# Mutating a nanobody against a VOC family protein

The target, a VOC family protein from Alphaproteobacteria: MTAGLGRLILYTHRLEATAAFYSRYFGYEVHRQDGDRIVELRPPASGAVLMLHPAAKGQRQGQSLVKLVFDVKDVEAFCAAAKADGLTFGPIHKAEGYLFANAKDPSGNSISVSSRAFAQGSEKAG

The starting nanobody: QVQLVESGGGLVQAEGSLRLSCLVSGDIPSLGVAGWYRQAPGKQREFVARINMDGTTYYADSVRGRFTISKDNSKKTLYLQMGSLQPEDTAVYYCRLYGPYSYWGQGTQVTVSS

The predicted pose of the binder on its target:
Amino acid sequence: MTAGLGRLILYTHRLEATAAFYSRYFGYEVHRQDGDRIVELRPPASGAVLMLHPAAKGQRQGQSLVKLVFDVKDVEAFCAAAKADGLTFGPIHKAEGYLFANAKDPSGNSISVSSRAFAQGSEKAG
Amino acid sequence: QVQLVESGGGLVQAEGSLRLSCLVSGDIPSLGVAGWYRQAPGKQREFVARINMDGTTYYADSVRGRFTISKDNSKKTLYLQMGSLQPEDTAVYYCRLYGPYSYWGQGTQVTVSS
Repeated sequence: MTAGLGRLILYTHRLEATAAFYSRYFGYEVHRQDGDRIVELRPPASGAVLMLHPAAKGQRQGQSLVKLVFDVKDVEAFCAAAKADGLTFGPIHKAEGYLFANAKDPSGNSISVSSRAFAQGSEKAG
Repeated sequence: QVQLVESGGGLVQAEGSLRLSCLVSGDIPSLGVAGWYRQAPGKQREFVARINMDGTTYYADSVRGRFTISKDNSKKTLYLQMGSLQPEDTAVYYCRLYGPYSYWGQGTQVTVSS
């Protein structure tokens, strides 16, 4: 029996814009509760919950050494659809058997879309 | 302004099939992440299916294997092909576009008899 990574807390000065970003591009369900300062972003299938917490007045955004990687089967299609909708990823990078591309969320957090989870080496074809 | 209009609902016998459509109009660049939800009388609205930016799909356990979501960005239309329908699938079905606003249709009734 081990504890799983269930939640990530993102401190942000831009709570609404950040919630909208993950809902719009990644299909997260936005959950709010009266009296709670935290907004929960629940994944559309599986994965950790993203919890958005108001940042303290002195906290700077975009300073984390952590990157959020989203598993997508077709990085080129994802990036093209996102660009048409207003989000431009950086260049698509080729790796051994998969693609990835990078962007930032409205809070300055680093994110990637990557097809690594579907690469032949990790399973028998995607 | 964005408007979503569902169609294709109706009365069908158990084990039957229906195809729902959701036509999106207004100034929107793409369907983005889109999905279907349903609400039976007296119950909370529940997730049915979702299609994400790269075209991958997700389904509620209760409909996996029986329902297929798809979209046609050129026609700005979201679809739900429903097969092997059961009385428990009786509900008002709503399409949705994900994002900062609740872009929801007004719903289409699906009634499965017997």

All structures and binding outcomes here are computed, not measured. Residues are numbered sequentially along each chain, without an antibody scheme.

The target's site comprises a helix carrying Ala20 and Ser23 through Phe26, the neighbouring Gly27 and Glu29, loops around Pro44 and Lys73, and a helix spanning Ala77 to Asp85. Mutations always refer to the binder.

## Tyrosine 98 to glutamate

In CDR3, Tyr98 rests on target Gly27 and hydrogen-bonds to Glu29 and, through its backbone, Arg24. Does the glutamate mutant hold on more tightly?

Seemingly not; its predicted grip loosens greatly, and no reliable pose emerges. Losing the ring probably hurts, and the new negative charge may repel target Glu29.

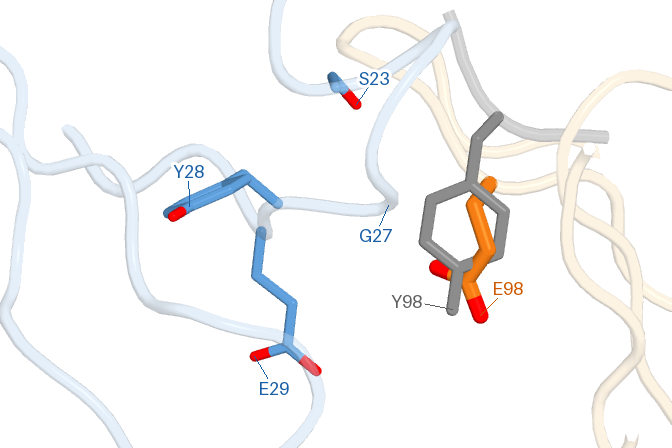
Tyrosine 98 to glutamate near target Gly27 and Glu29, with the old side chain gray, the new orange and the target blue. Throughout, dashed lines are the polar contacts of just the one model drawn; some don't hold up in repeat predictions, and the text doesn't count them.

## Proline 29 to leucine

Pro29, in CDR1, lies against target Asp85. Could leucine weaken the interaction?

Yes, it is predicted to weaken it severely. The complex cannot be modelled confidently, perhaps because proline's rigid ring shapes the loop.

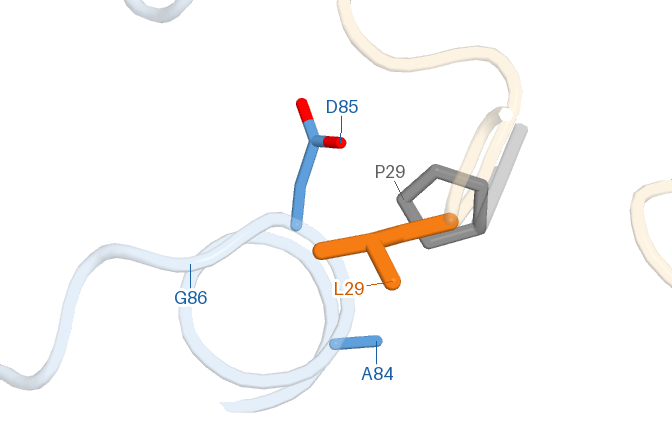
Proline 29 to leucine near target Ala84 and Asp85.

## Methionine 53 to phenylalanine

Met53, in CDR2, nestles among target Tyr25, Phe78, Ala81 and Ala82. Does phenylalanine make a better or a worse binder?

A worse one, by prediction. The ring keeps those partners and adds target Asp85, but binder Tyr37 and Asp54 each lose a hydrogen bond, although Ser30 gains one. This hydrophobic patch may prefer a flexible chain.

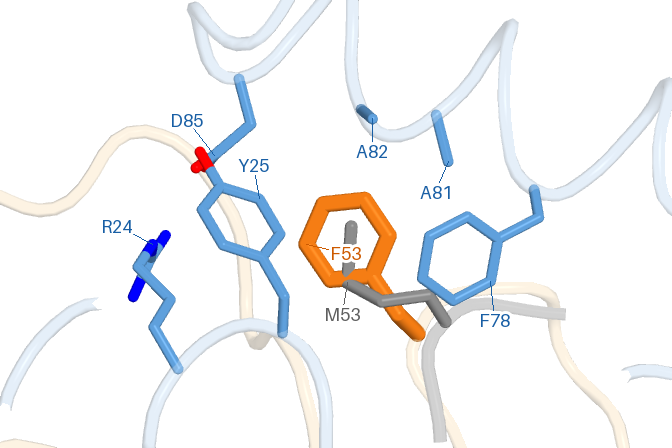
Methionine 53 to phenylalanine among target Tyr25, Phe78, Ala81 and Ala82.

## Leucine 31 to aspartate

Leu31, in CDR1, only grazes target Arg24. Is the binder improved by aspartate?

It appears not; predicted binding worsens sharply, with no trustworthy pose. So faint a contact cannot explain this, but leucine may support the loop internally.

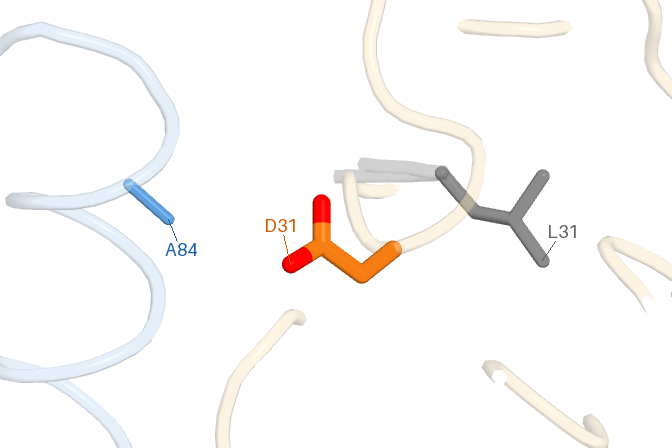
Leucine 31 to aspartate near target Ala84, overlaid on the earlier pose.

## Arginine 50 to valine

Arg50, in CDR2, leans on target Pro44. Would you expect valine to destabilise the complex?

Yes, the modelled complex is destabilised. Valine hardly reaches target Pro44, suggesting that length matters here.

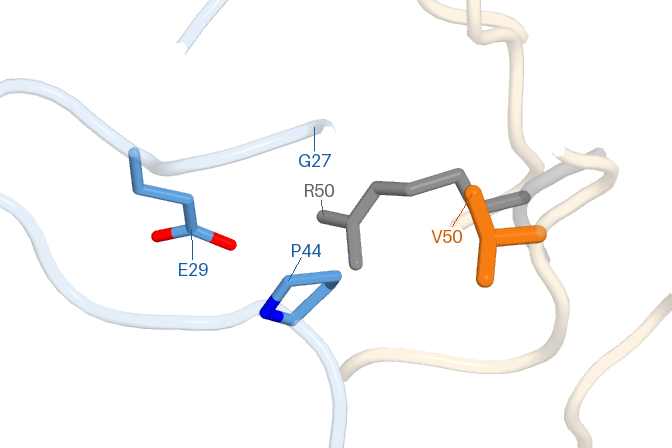
Arginine 50 to valine near target Glu29 and Pro44.

## Threonine 56 to glycine

Thr56, in CDR2, touches target Lys73. Does the glycine mutant grip more tightly?

Seemingly not; its predicted grip stays similar. Glycine makes no lasting contact, so this one looks dispensable. The starting sequence remains the best design so far.

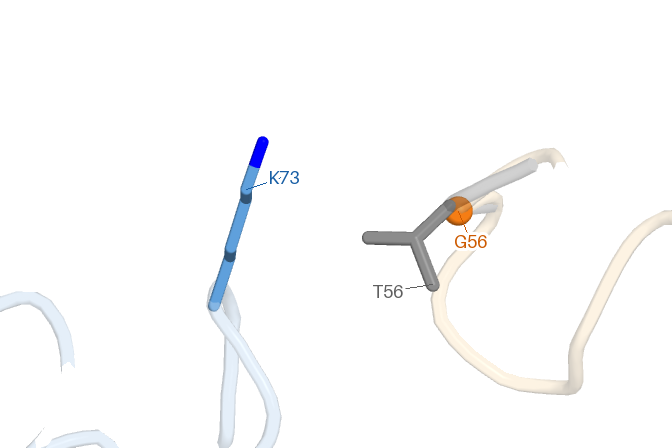
Threonine 56 to glycine beside target Lys73.

## Serine 30 to threonine, tyrosine 58 to aspartate

Ser30, in CDR1, brushes target Arg24 and Asp85, while Tyr58, in CDR2, rests on target Ala45. Could these mutations weaken the interaction?

Unlikely; they are predicted to strengthen it, and both are kept. Thr30 packs against target Ala84 and Asp85, hydrogen-bonding to Asp85 and, through its backbone, Arg24. Asp58 makes no steady contact, and binder Tyr98 loses its backbone bond. Threonine's methyl and hydroxyl plausibly help, but neither mutation is tested alone.

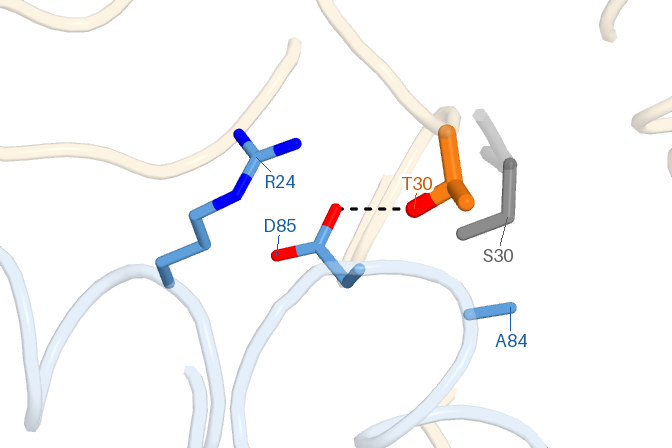
Serine 30 to threonine beside target Arg24, Ala84 and Asp85.

## Methionine 53 to leucine, tyrosine 98 to leucine

Met53 occupies the target's Tyr25–Phe78 patch, and Tyr98 covers target Gly27. Do two leucines make a better or a worse binder?

A worse binder is predicted. Both keep their packing partners and Leu53 adds target Asp85, but binder Asp54 loses its bonds to the backbone of target Lys73 and Asp74. Either branched side chain could be fitting less well.

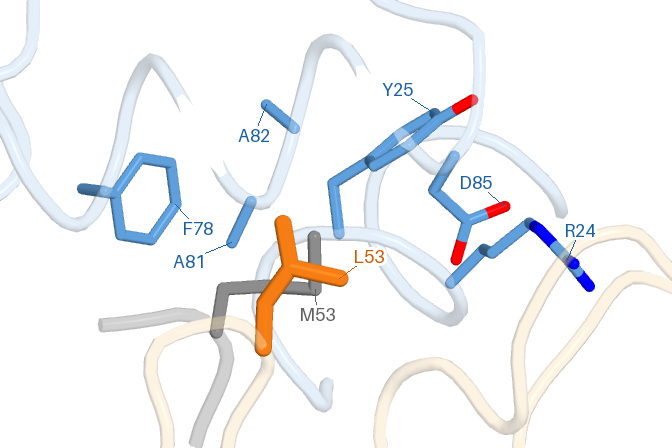
Methionine 53 to leucine among target Tyr25, Phe78, Ala81 and Ala82.

## Valine 33 to threonine

Val33, in CDR1, sits against target Gly27. Is the binder improved by threonine?

It appears so in the model, giving a new best design so far. Thr33 hydrogen-bonds to the backbone of target Arg24. Binder Tyr98 regains its bonds to target Arg24 and Glu29, although Asp54 loses its bonds to the target backbone. Threonine probably suits because it adds a hydroxyl while preserving valine's shape.

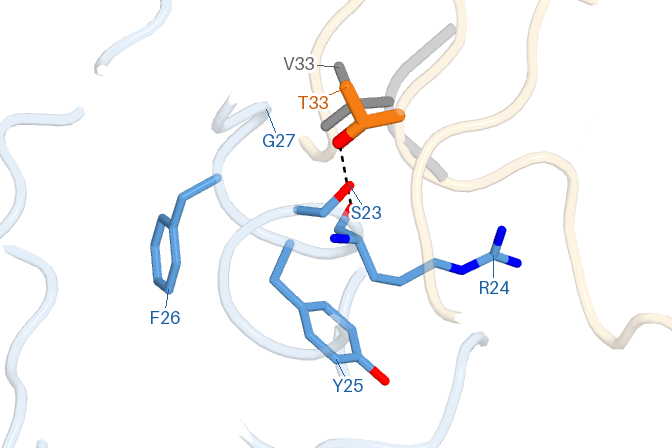
Valine 33 to threonine near target Arg24 and Gly27.

## Leucine 97 to tryptophan

Leu97, in CDR3, just skims target Arg24. Would you expect tryptophan to destabilise the complex?

Yes, heavy destabilisation is predicted, leaving no dependable pose. The bulky rings may crowd the binder's loops.

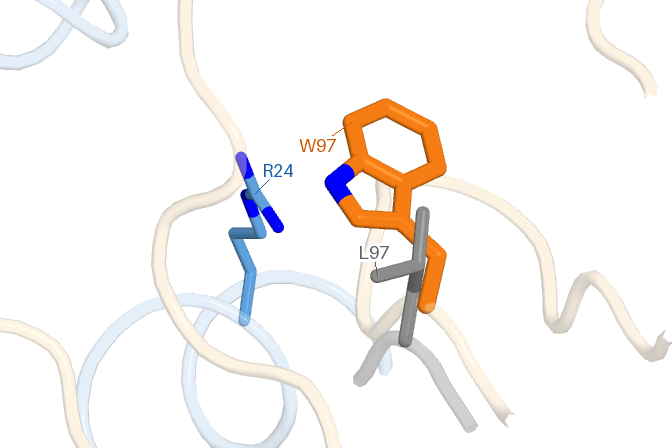
Leucine 97 to tryptophan near target Arg24.

## Tyrosine 101 to glycine

Tyr101, in CDR3, has no steady target contact. Does the glycine mutant hold on more tightly?

Seemingly yes; its predicted grip tightens, making it the best design so far. Gly101 also stays clear of the target, while binder Met53 gains contact with target Arg24. The contacts hardly explain the gain; perhaps the loop settles more easily.

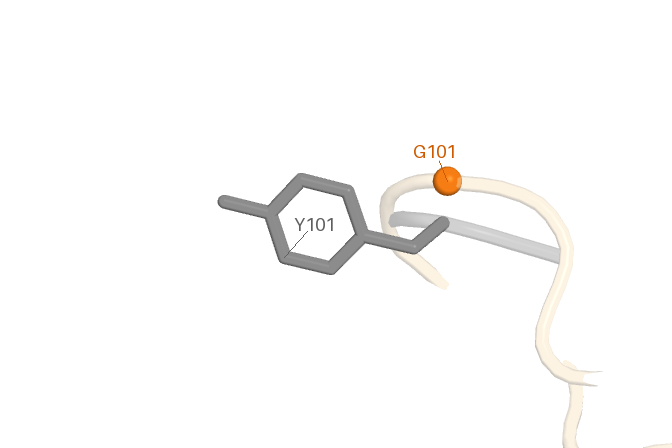
Tyrosine 101 to glycine, with no target residue close enough to draw.

## Aspartate 54 to isoleucine

Asp54, in CDR2, now rests against target Phe78. Could isoleucine weaken the interaction?

Yes, weaker binding is predicted. Ile54 meets target Ala77 instead. Binder Arg50 gains a salt bridge to target Glu29, but binder Pro29 and Thr30 stop packing on target Asp85. The branched hydrophobic group may shift the binder along this helix.

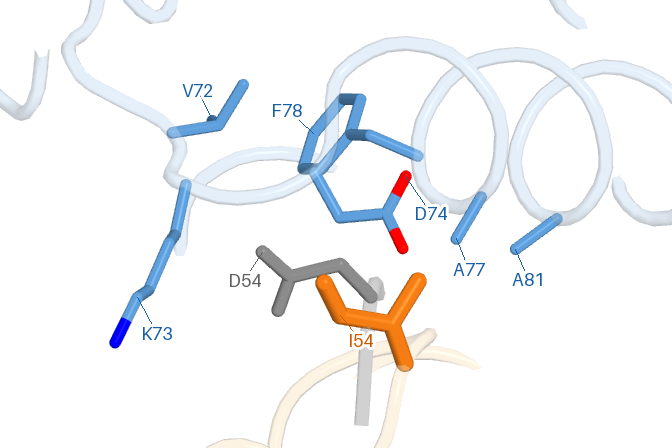
Aspartate 54 to isoleucine near target Ala77 and Phe78.

## Glycine 32 to phenylalanine, arginine 50 to glutamine

Gly32, in CDR1, lightly touches target Arg24 and Asp85. Arg50 packs against target Pro44 and hydrogen-bonds to its backbone. Is the double mutant a better or a worse binder?

A far worse one, by prediction, with no credible pose. Phenylalanine may lack room, glutamine may lack reach, or both.

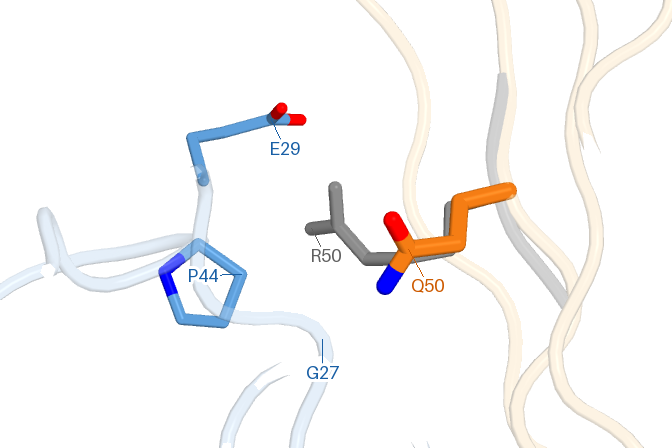
Arginine 50 to glutamine near target Glu29 and Pro44, overlaid on the earlier pose.

## Proline 29 to tyrosine, threonine 33 to asparagine

Pro29 meets target Asp85, and Thr33 bonds to the backbone of target Arg24. Is the binder improved by these mutations?

It appears not; predicted binding falls steeply, and the pose is uncertain. Losing proline might suffice, as with leucine, so asparagine's effect remains unknown.

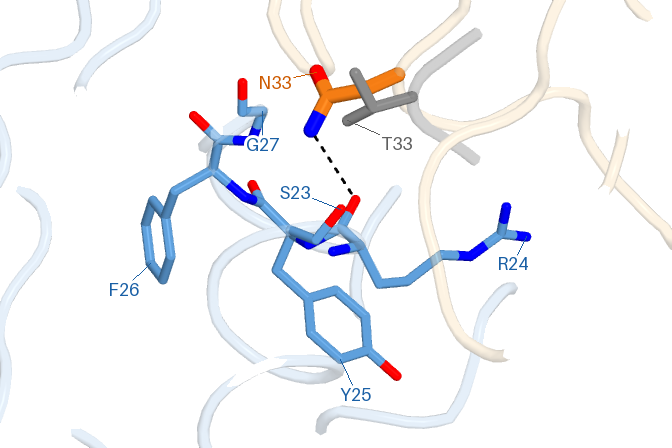
Threonine 33 to asparagine near target Arg24 and Gly27.

## Threonine 30 to glycine

Thr30 packs against target Ala84 and Asp85 and hydrogen-bonds to Arg24 and Asp85. Would you expect glycine to destabilise the complex?

Yes, the computed complex is less stable. Gly30 bonds to target Arg24 and Asp85 through its backbone, but the packing disappears, and binder Met53 loses contact with both. Despite new bonds from binder Thr33 and Asp54, threonine's side chain seems to matter.

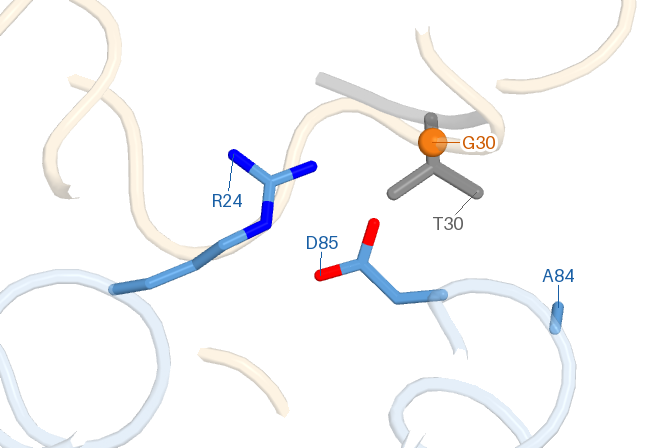
Threonine 30 to glycine beside target Arg24, Ala84 and Asp85.

## Proline 29 to aspartate, glycine 99 to serine

Pro29 adjoins target Asp85, while the backbone of Gly99, in CDR3, bonds to target Ser23. Does this mutant grip more tightly?

Seemingly not; its predicted grip loosens drastically, and no convincing pose is found. Aspartate removes proline's constraint and may repel target Asp85. Serine's share cannot be separated.

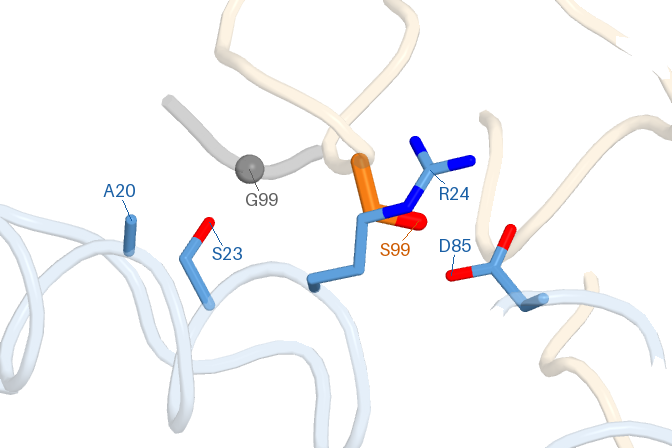
Glycine 99 to serine near target Ala20 and Ser23, overlaid on the earlier pose.

## The best design overall

The final nanobody: QVQLVESGGGLVQAEGSLRLSCLVSGDIPTLGTAGWYRQAPGKQREFVARINMDGTTDYADSVRGRFTISKDNSKKTLYLQMGSLQPEDTAVYYCRLYGPGSYWGQGTQVTVSS

It carries Thr30, Thr33, Asp58 and Gly101. It is predicted to bind far better than the start, with a confidently modelled interface.

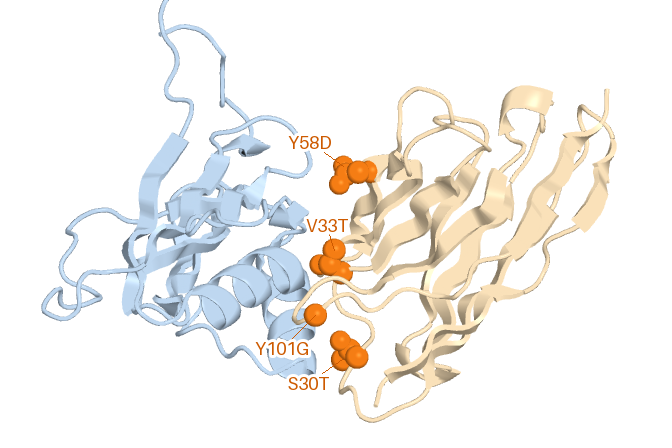
The final complex, with the target pale blue, the binder pale orange and the mutated side chains as orange spheres.

## What this target wants

The predictions favor small hydroxyl-bearing side chains in CDR1: Thr30 against target Ala84 and Asp85, and Thr33 at the backbone of target Arg24, supported by rigid Pro29. In CDR2, they favor flexible, hydrophobic Met53 in the target's Tyr25–Phe78 patch, aspartate over isoleucine at 54, and long Arg50 reaching target Pro44.

Aromatic Tyr98 covers target Gly27 and joins binder Tyr37 and Arg96 in bonding to target Glu29, while binder Gly99 and Pro100 meet target Ser23 and Ala20. Tyr37, Arg96 and Pro100 are never varied, so their importance is inferred from contacts alone.

Glycine is favored at binder position 101 and tolerated at 56. The predictions argue against replacing Pro29, putting acidic residues at 31 or 98, and introducing large rings at 53 or 97.